How do you get a binder to hold on to a surface that is mostly polar? The site here, on a tetratricopeptide repeat protein from Rickettsia sp. MEAM1, is a stretch of helix and loop where serine, threonine, asparagine and tyrosine surround a few aliphatic side chains. Covering greasy atoms generally pays, but every polar group pulled out of water needs a new partner.

Target sequence: MEVYNQAIQVNPHYAETYNNKGSSLASLGRHEEALEVYNQAIQINPHYAGTYSNKGSSLAALGRHEEALEVYNQAIQINPKCAGTYNNKGLSLAKLGRHEEALELYDQAIQLNPKYAETYNNKGLSLA

The starting binder, a minibinder of 63 residues with two helices: SKYKKQLEKELEREDKLLSKWPRFFKKNKKDGKKVKKGAKRYEKESKKFDARIKKLRELIAAE

Modelled complex:
């Protein structure tokens, strides 16, 4: 198992393929299946922050916002410079009614990528 | 939509063609030369699906 795990962990395309499959299932609205595939991608390579952020998005689509927050925090721990993750965490906070916290996350996402138009719209909705 | 049906078909085709690789890596886990060579072949095979699936996801998102 060790040689297999080491060889697979250094081949980012193998984990990327599972992450892409999860994204495709999510595009089809098949979020429970997407979660299973994202978990496989994480076991192959636990260092892809994007996979954790994608998993959070599918949890959020299923209404599981508290679980989504936990997974977004894992993505941020791995890559604290991904604006999309902060935006997505803000959306789940807003869904839970935690709008002041959501505004802080949207501001972080804007600081990281000032051209992320989706975040400005989300911030406006939480201020209303 | 027709793009969602096309994506489902591509995902099924991808699963069918790539399903051998988890078993290959598990079977050869102690043979580092085979694992490295297999990883390169897996990458080549999986890349054949990447562009079309990405395009289908983009088309679905534009709906």
């Amino acid at each position: 198992m060790e040689v297999y795990n080491q060889a697979i962990q250094v081949n980012p395309h193998y984990a990327e393929t599972y992450n892409n499959k999860g994204s495709s299932l999510a595009s089809l609205g098949r979020h429970e299946e997407a979660l299973e595939v994202y978990n496989q991608a994480i076991q192959i390579n636990p260092h892809y922050a994007g996979t954790y952020s994608n998993k959070g998005s599918s949890l959020a689509a299923l209404g599981r916002h508290e679980e989504a927050l936990e997974v977004y925090n894992q993505a941020i721990q791995i890559n604290p410079k991904c604006a999309g993750t902060y935006n997505n965490k803000g959306l789940s906070l807003a869904k839970l009614g935690r709008h002041e916290e959501a505004l802080e996350l949207y501001d972080q996402a804007i600081q990281l990528n000032p051209k992320y138009a989706e975040t400005y719209n989300n911030k406006g909705l939480s201020l209303a | 939509s027709k793009y969602k049906k096309q994506l489902e078909k591509e995902l099924e085709r991808e699963d069918k063609l790539l399903s051998k690789w988890p078993r290959f890596f598990k079977k050869n886990k102690k043979d580092g030369k085979k694992v490295k060579k297999g990883a390169k072949r897996y990458e080549k095979e999986s890349k054949k699906f990447d562009a079309r699936i990405k395009k289908l996801r983009e088309l679905i998102a534009a709906e």

The structures and the effects on binding described here are all computed, and none has been measured. The starting binder has no reliably predicted position on the target. Each trial mutates the binder and is compared with the working design, meaning the best one so far.

The first trial combines Trp21Arg, Ala39Leu and Ile53Met, and predicted binding is stronger. The binder now settles into a defined position. Its Arg21, on the first helix, grazes the target's Tyr4 and Tyr14, while on the second helix Met53 brushes the target's Ser24 and Leu39 makes no lasting contact. Such light touches hardly explain the gain, and no single mutation can be credited. All three are carried forward.

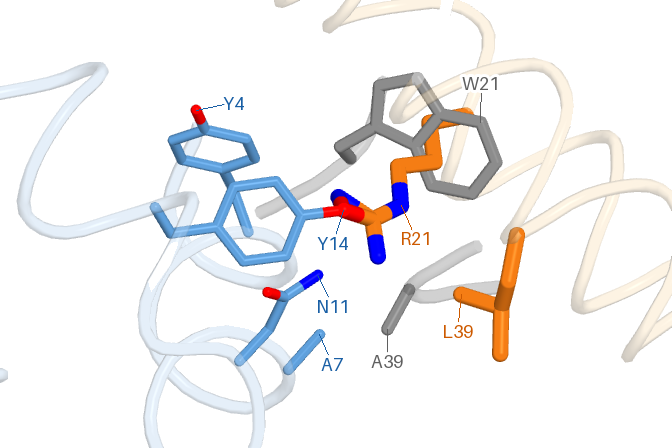
Ala39Leu and Trp21Arg near target Tyr4, Ala7, Asn11 and Tyr14, with old side chains in gray, new ones in orange and target residues in blue. Throughout, dashed lines are the polar contacts of just the one model drawn; the description keeps to bonds found in a majority of the models.

Next come Leu7Lys, Asp15Asn, Leu18Phe and Ile60Leu, and predicted affinity falls sharply. In the working design, Leu7 rests against the target's Ser24 and Leu28, and Asp15 forms a salt bridge with the target's Lys21; Leu18 and Ile60 make only glancing contact. The variant cannot be placed reliably. Putting a charge beside a leucine and neutralizing half of an ion pair are both plausible causes.

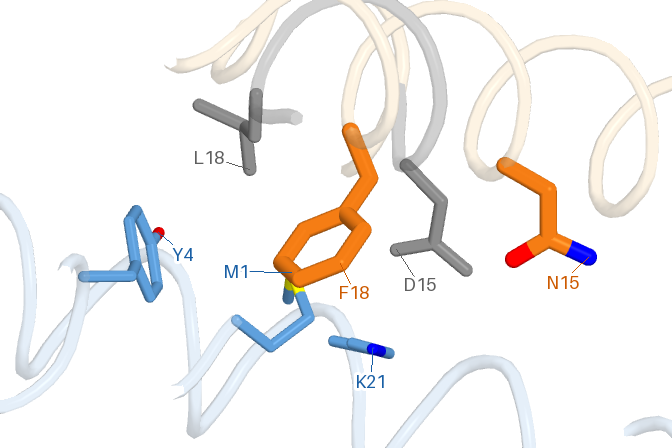
Leu18Phe and Asp15Asn overlaid on the earlier design's pose, with target Met1, Tyr4 and Lys21.

With Leu11Phe, Glu14Met, Leu18Met and Arg21Ala, predicted binding is much weaker. Leu11 sits against the target's Ser24 in the working design, and the other three merely skim Thr17, Tyr4 or Tyr14. A rigid ring at position 11 may be too bulky for this helix contact, but the variant has no clear binding mode in which to check that.

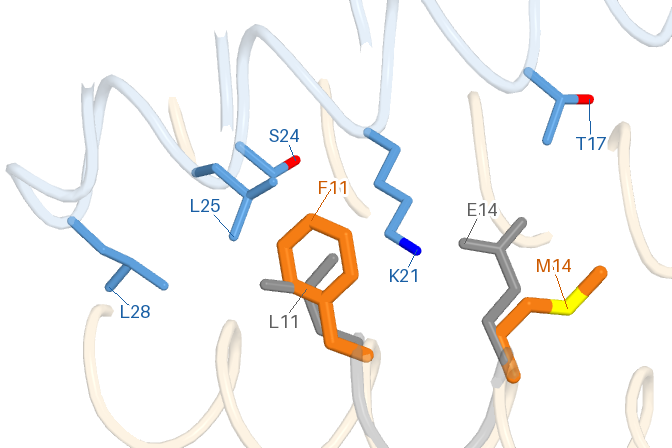
Leu11Phe and Glu14Met superimposed on the earlier pose, beside target Thr17, Lys21, Ser24, Leu25 and Leu28.

Phe25Glu, tried alone, is computed to be unfavorable. The binder's placement becomes uncertain even though Phe25 has no persistent target contact at this stage, so the contacts offer no explanation. Perhaps the ring supports the binder's own fold in a way that a carboxylate cannot.

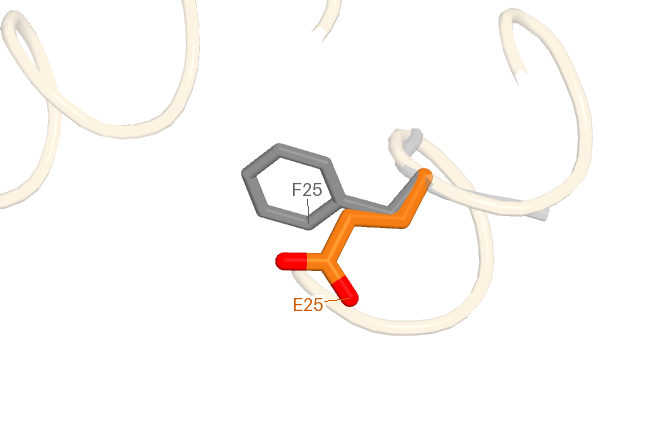
Phe25Glu laid onto the earlier pose, with no target residue near enough to draw.

Ile60Tyr comes out behind in the prediction. Ile60, near the end of the second helix, only grazes the target's Ser27, and with tyrosine the complex is no longer well defined. The larger ring may fit poorly at this edge, though so faint a contact is thin evidence.

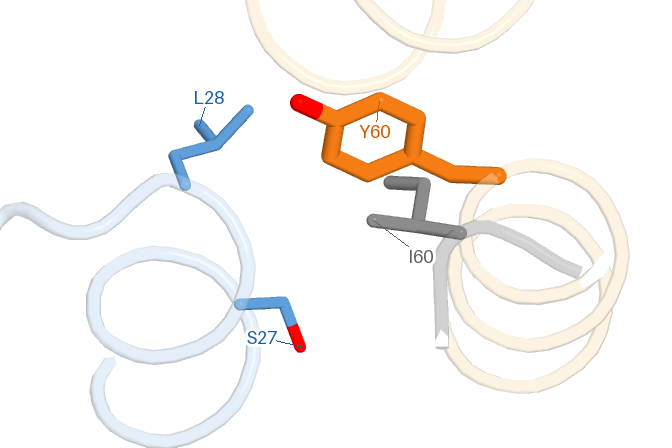
Ile60Tyr beside target Ser27 and Leu28.

The following trial brings together Leu7Trp, Arg21Gln and Lys47Glu. Predicted binding is greatly reduced, and no dependable arrangement emerges. An indole replaces the leucine lying against the target's Ser24 and Leu28, the charge reverses on the lysine that flanks the target's His13, and the arginine near Tyr4 and Tyr14 is shortened and neutralized. Any of these could be responsible.

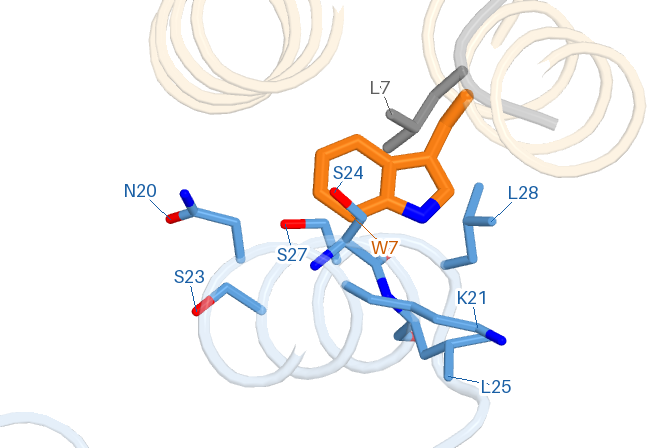
Leu7Trp placed on the earlier pose, among target Asn20, Lys21, Ser23, Ser24, Leu25, Ser27 and Leu28.

For Met53Asn by itself, predicted affinity drops steeply. Met53 has just a light contact with the target's Ser24, yet without it the model cannot settle on a complex. Asparagine is shorter, polar and a poorer helix former, so the cost may lie in the binder's second helix as much as at the interface.

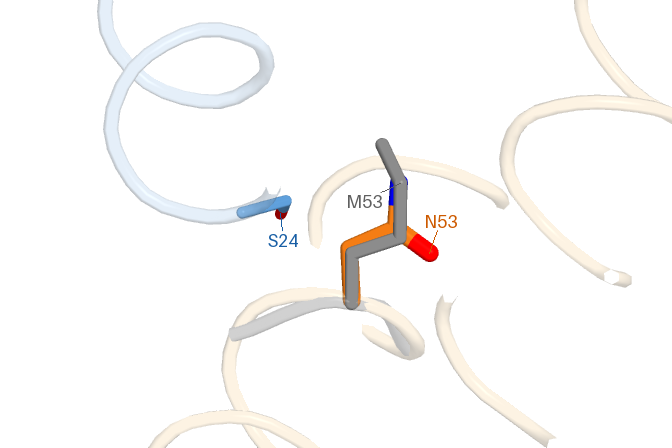
Met53Asn overlaid on the earlier pose, next to target Ser24.

Asp31Asn leaves predicted binding essentially unchanged. This residue lies in the loop between the binder's helices, and neither the acid nor the amide holds a contact with the target. Its charge appears to matter little, and the working design keeps Asp31.

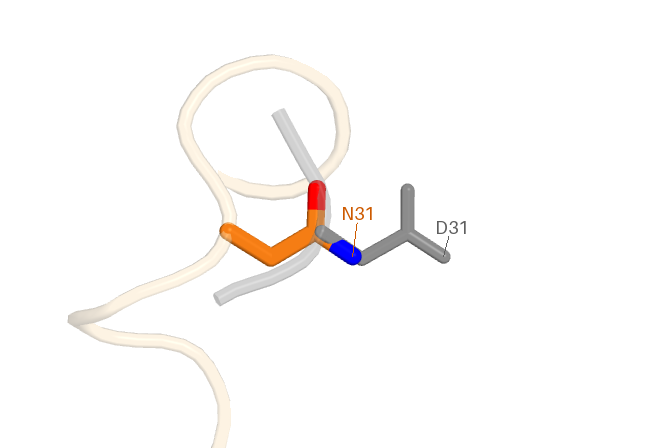
Asp31Asn, with no target residue close enough to be shown.

Glu8Pro is computed to be strongly unfavorable. Glu8 leans against the target's Leu28 from within the first helix, and the variant has no trustworthy placement. Proline lacks the backbone NH that a helix needs for hydrogen bonding, so it probably distorts the segment that also carries Leu7 and Leu11.

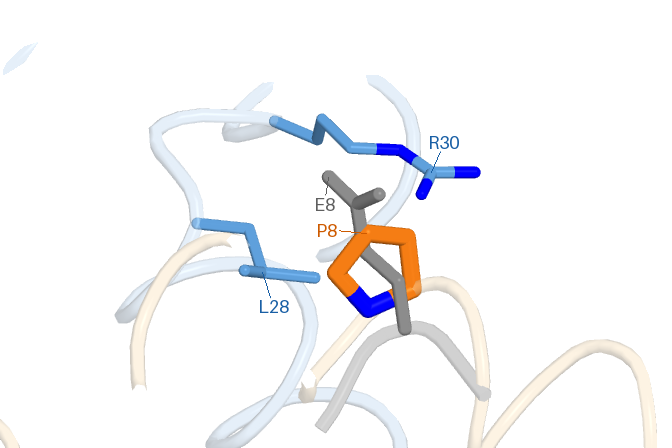
Glu8Pro superimposed on the earlier pose, near target Leu28 and Arg30.

A trial of Lys4Ile, Glu43Asn and Asp50His comes out far behind in the prediction. All three replace residues in contact with the target: Lys4 with Leu28, Glu43 with His13, and Asp50 with Asn20 and, through a hydrogen bond, Thr17. With both ends of the site disturbed and the new complex unresolved, the loss cannot be assigned to one of them.

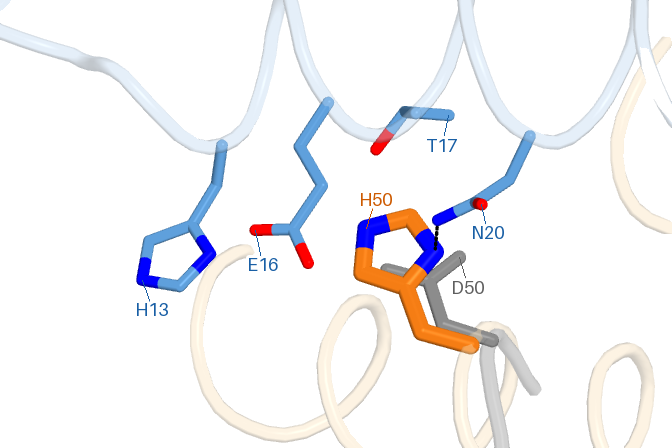
Asp50His with target His13, Glu16, Thr17 and Asn20.

When Leu7His, Leu18Gly, Ser46Ile and Lys47Asn go in together, predicted binding is far weaker. Again the binder finds no definite position. Leu7 gives up its aliphatic contact with the target's Leu28, and glycine may loosen the first helix. On the second helix, both Ser46 and Lys47 border the target's His13, so that patch changes too.

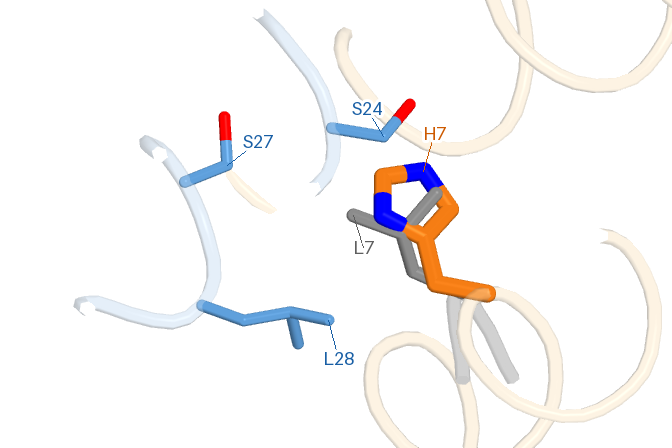
Leu7His facing target Ser24, Ser27 and Leu28.

Then come Tyr3Asn, Glu14Ala, Glu43Asp and Asp50Ile, and predicted affinity rises. Where Glu43 simply lay against the target's His13, the shorter Asp43 hydrogen bonds to both its side chain and its backbone, and also touches Pro12. Ile50 gives up the hydrogen bond from Asp50 to Thr17 but spreads across the target's His13, Glu16, Thr17 and Asn20, a reminder that polar residues have carbon surfaces worth covering.

Position 3 stays clear of the target, and Ala14 loses a faint touch on Thr17. Elsewhere, Leu11 gains contact with the target's Lys21, and Leu18 with Tyr14 and Thr17. The changes at 43 and 50 look the likeliest contributors, though neither is isolated here. All four mutations join the working design.

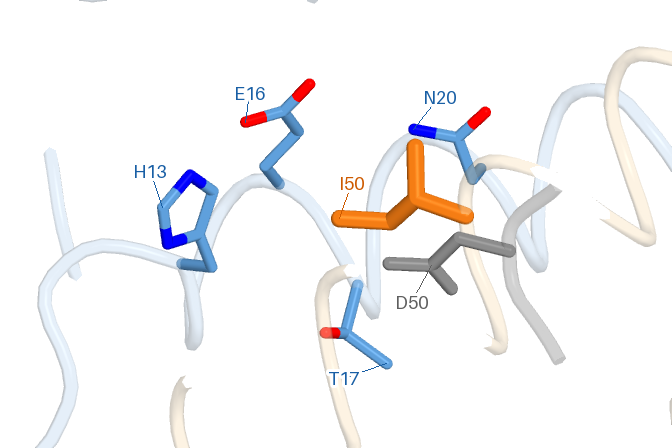
Asp50Ile amid target His13, Glu16, Thr17 and Asn20.

Leu18Phe, Pro22Phe and Ser46Thr together reduce predicted binding. Leu18 nestles among the target's Tyr14, Thr17 and Tyr18, whereas Phe18 keeps only Thr17. Phe22 loses the proline's slight contact with Tyr14. Thr46 lacks the hydrogen bond that Ser46 makes to Thr17 and only skims His13, while Asp43 loses its bond to the His13 backbone and Ile50 its contact with that residue. The added bulk seems to ease the binder away from the surface.

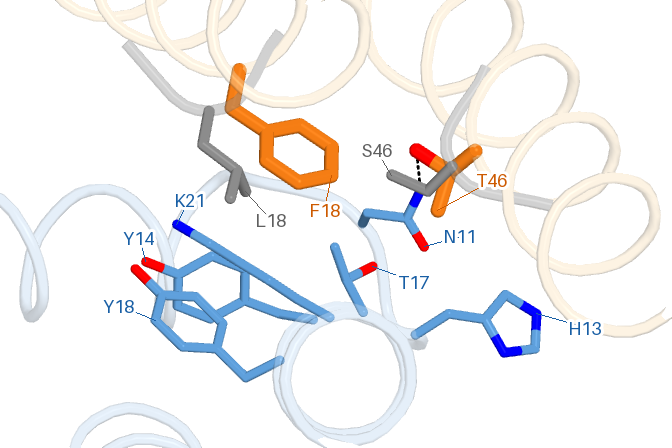
Leu18Phe and Ser46Thr with target Asn11, His13, Tyr14, Thr17, Tyr18 and Lys21.

The set Glu8Lys, Leu11Phe, Leu39Met and Met53Leu is computed to be highly unfavorable, leaving the binder's position in doubt. In the working design, Leu11 fits against the target's Lys21, Ser24 and Leu25, Leu39 meets Val10, and Met53 meets Asn20. Glu8 is near the target's Arg30, which could repel a lysine. Phe11 has now appeared in two badly scoring variants, which suggests crowding, though both carry other mutations.

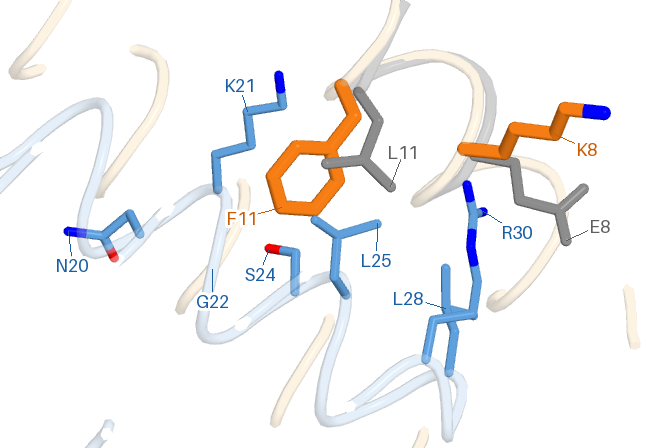
Leu11Phe and Glu8Lys laid onto the earlier pose, with target Asn20, Lys21, Gly22, Ser24, Leu25, Leu28 and Arg30.

With Leu7Ile, Leu39Phe, Ile50Leu and Arg57Glu, predicted affinity falls a long way. The first three reshape hydrophobic contacts, but Arg57Glu is the most drastic chemically. Arg57 hydrogen bonds to the target's Asn20, including its backbone, and to Ser24, while lying along Ser23 and Ser27. Glutamate has neither that reach nor those donors, making it a reasonable suspect for the loss of a defined complex.

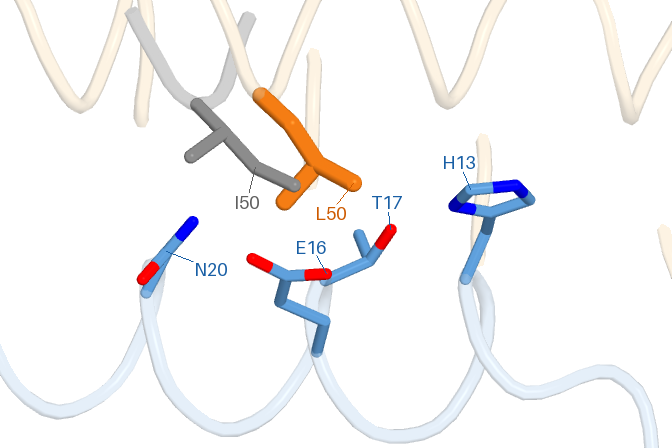
Ile50Leu beside target His13, Glu16, Thr17 and Asn20.

Combining Leu18Ile, Tyr42Ser, Met53Arg and Lys54Glu gives much weaker predicted binding and no reliable placement. Isoleucine branches closer to the backbone than leucine and may fit less well among the target's Tyr14, Thr17 and Tyr18. Met53 and, more lightly, Lys54 both touch the target's Asn20, so the charges there change as well. Tyr42 only brushes the target's Asn11.

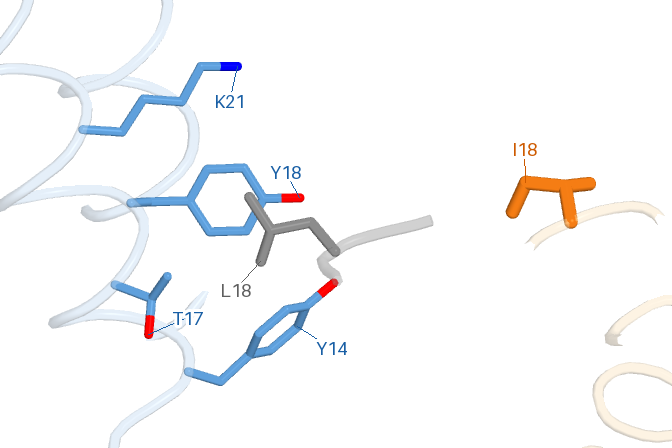
Leu18Ile overlaid on the earlier pose, among target Tyr14, Thr17, Tyr18 and Lys21.

Asp43Leu alone comes out behind in the prediction. Leucine still touches the target's His13 but cannot make the aspartate's hydrogen bonds. Its neighbors suffer too: Lys47 and Ile50 lose contact with His13, and Ser46 loses its bond to Thr17, although Tyr42 picks one up there. Asp43 therefore appears to hold this part of the second helix in register.

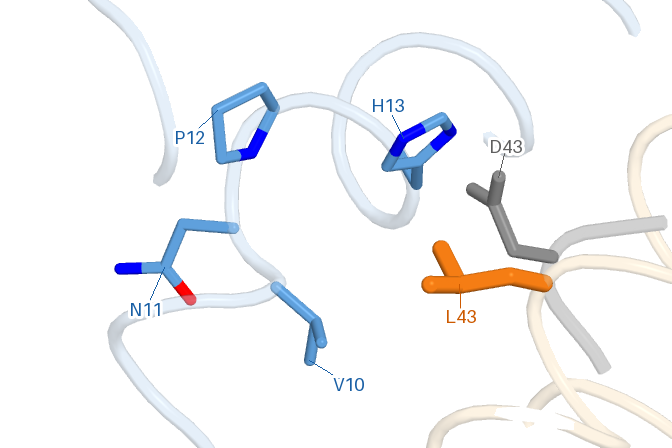
Asp43Leu at target Val10, Asn11, Pro12 and His13.

With Pro22Lys, predicted binding is improved, and the mutation is kept. Pro22 grazes the target's Tyr14, and Lys22 does little more, lightly touching Tyr14 and Tyr18. The firmer gains are on the other helix, where Leu39 now meets the target's Ala7 and Ile8 and Asp43 reaches Asn11. Since phenylalanine here was part of an unfavorable set, removing proline may not be sufficient. A flexible, helix-friendly lysine plausibly lets both helices sit better.

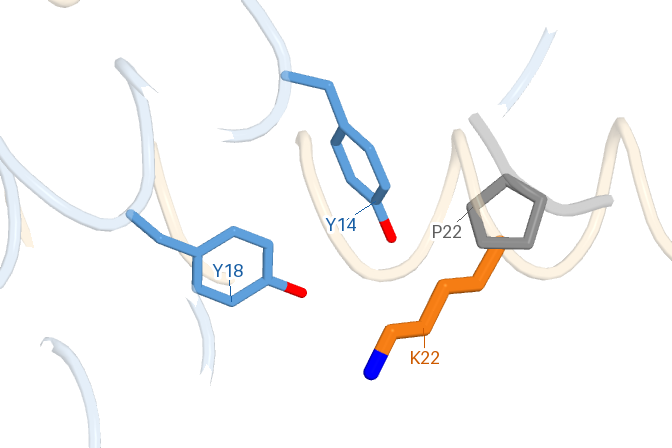
Pro22Lys near target Tyr14 and Tyr18.

That variant is the best design overall, far ahead of the start in the prediction and with a confidently modelled interface. It carries Tyr3Asn, Glu14Ala, Trp21Arg, Pro22Lys, Ala39Leu, Glu43Asp, Asp50Ile and Ile53Met.

Final sequence: SKNKKQLEKELERADKLLSKRKRFFKKNKKDGKKVKKGLKRYDKESKKFIARMKKLRELIAAE

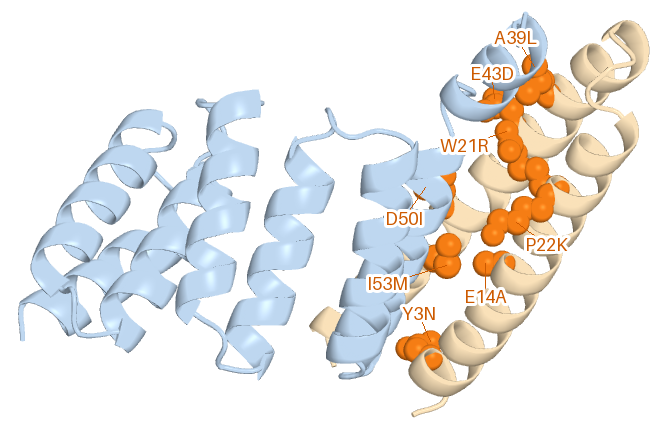
The whole final complex, with the target in pale blue, the binder in pale orange and side chains that differ from the start as orange spheres.

For this target, the predictions favor medium-sized aliphatic side chains interspersed with well-placed polar ones. On the binder's first helix, that means leucines at 7, 11 and 18, covering the target from Leu28 back to Tyr14, with Asp15 paired to the target's Lys21. The binder's Phe25, Val35 and Leu39 gather around the target's Ile8, whose backbone accepts a hydrogen bond from Arg21, and lysine is preferred to proline at 22.

On the second helix, the predictions favor aspartate at 43 to bond with the target's His13, a small hydroxyl at 46 for Thr17, isoleucine at 50 and methionine at 53 against Asn20, and arginine at 57 to donate hydrogen bonds to Asn20 and Ser24. Single mutations give the clearest evidence on what to avoid: proline at 8, glutamate at 25, leucine at 43, asparagine at 53 and tyrosine at 60. Aromatic rings in place of the first helix's contact leucines and an acid at 57 also fare poorly in the predictions, though they are seen only alongside other mutations.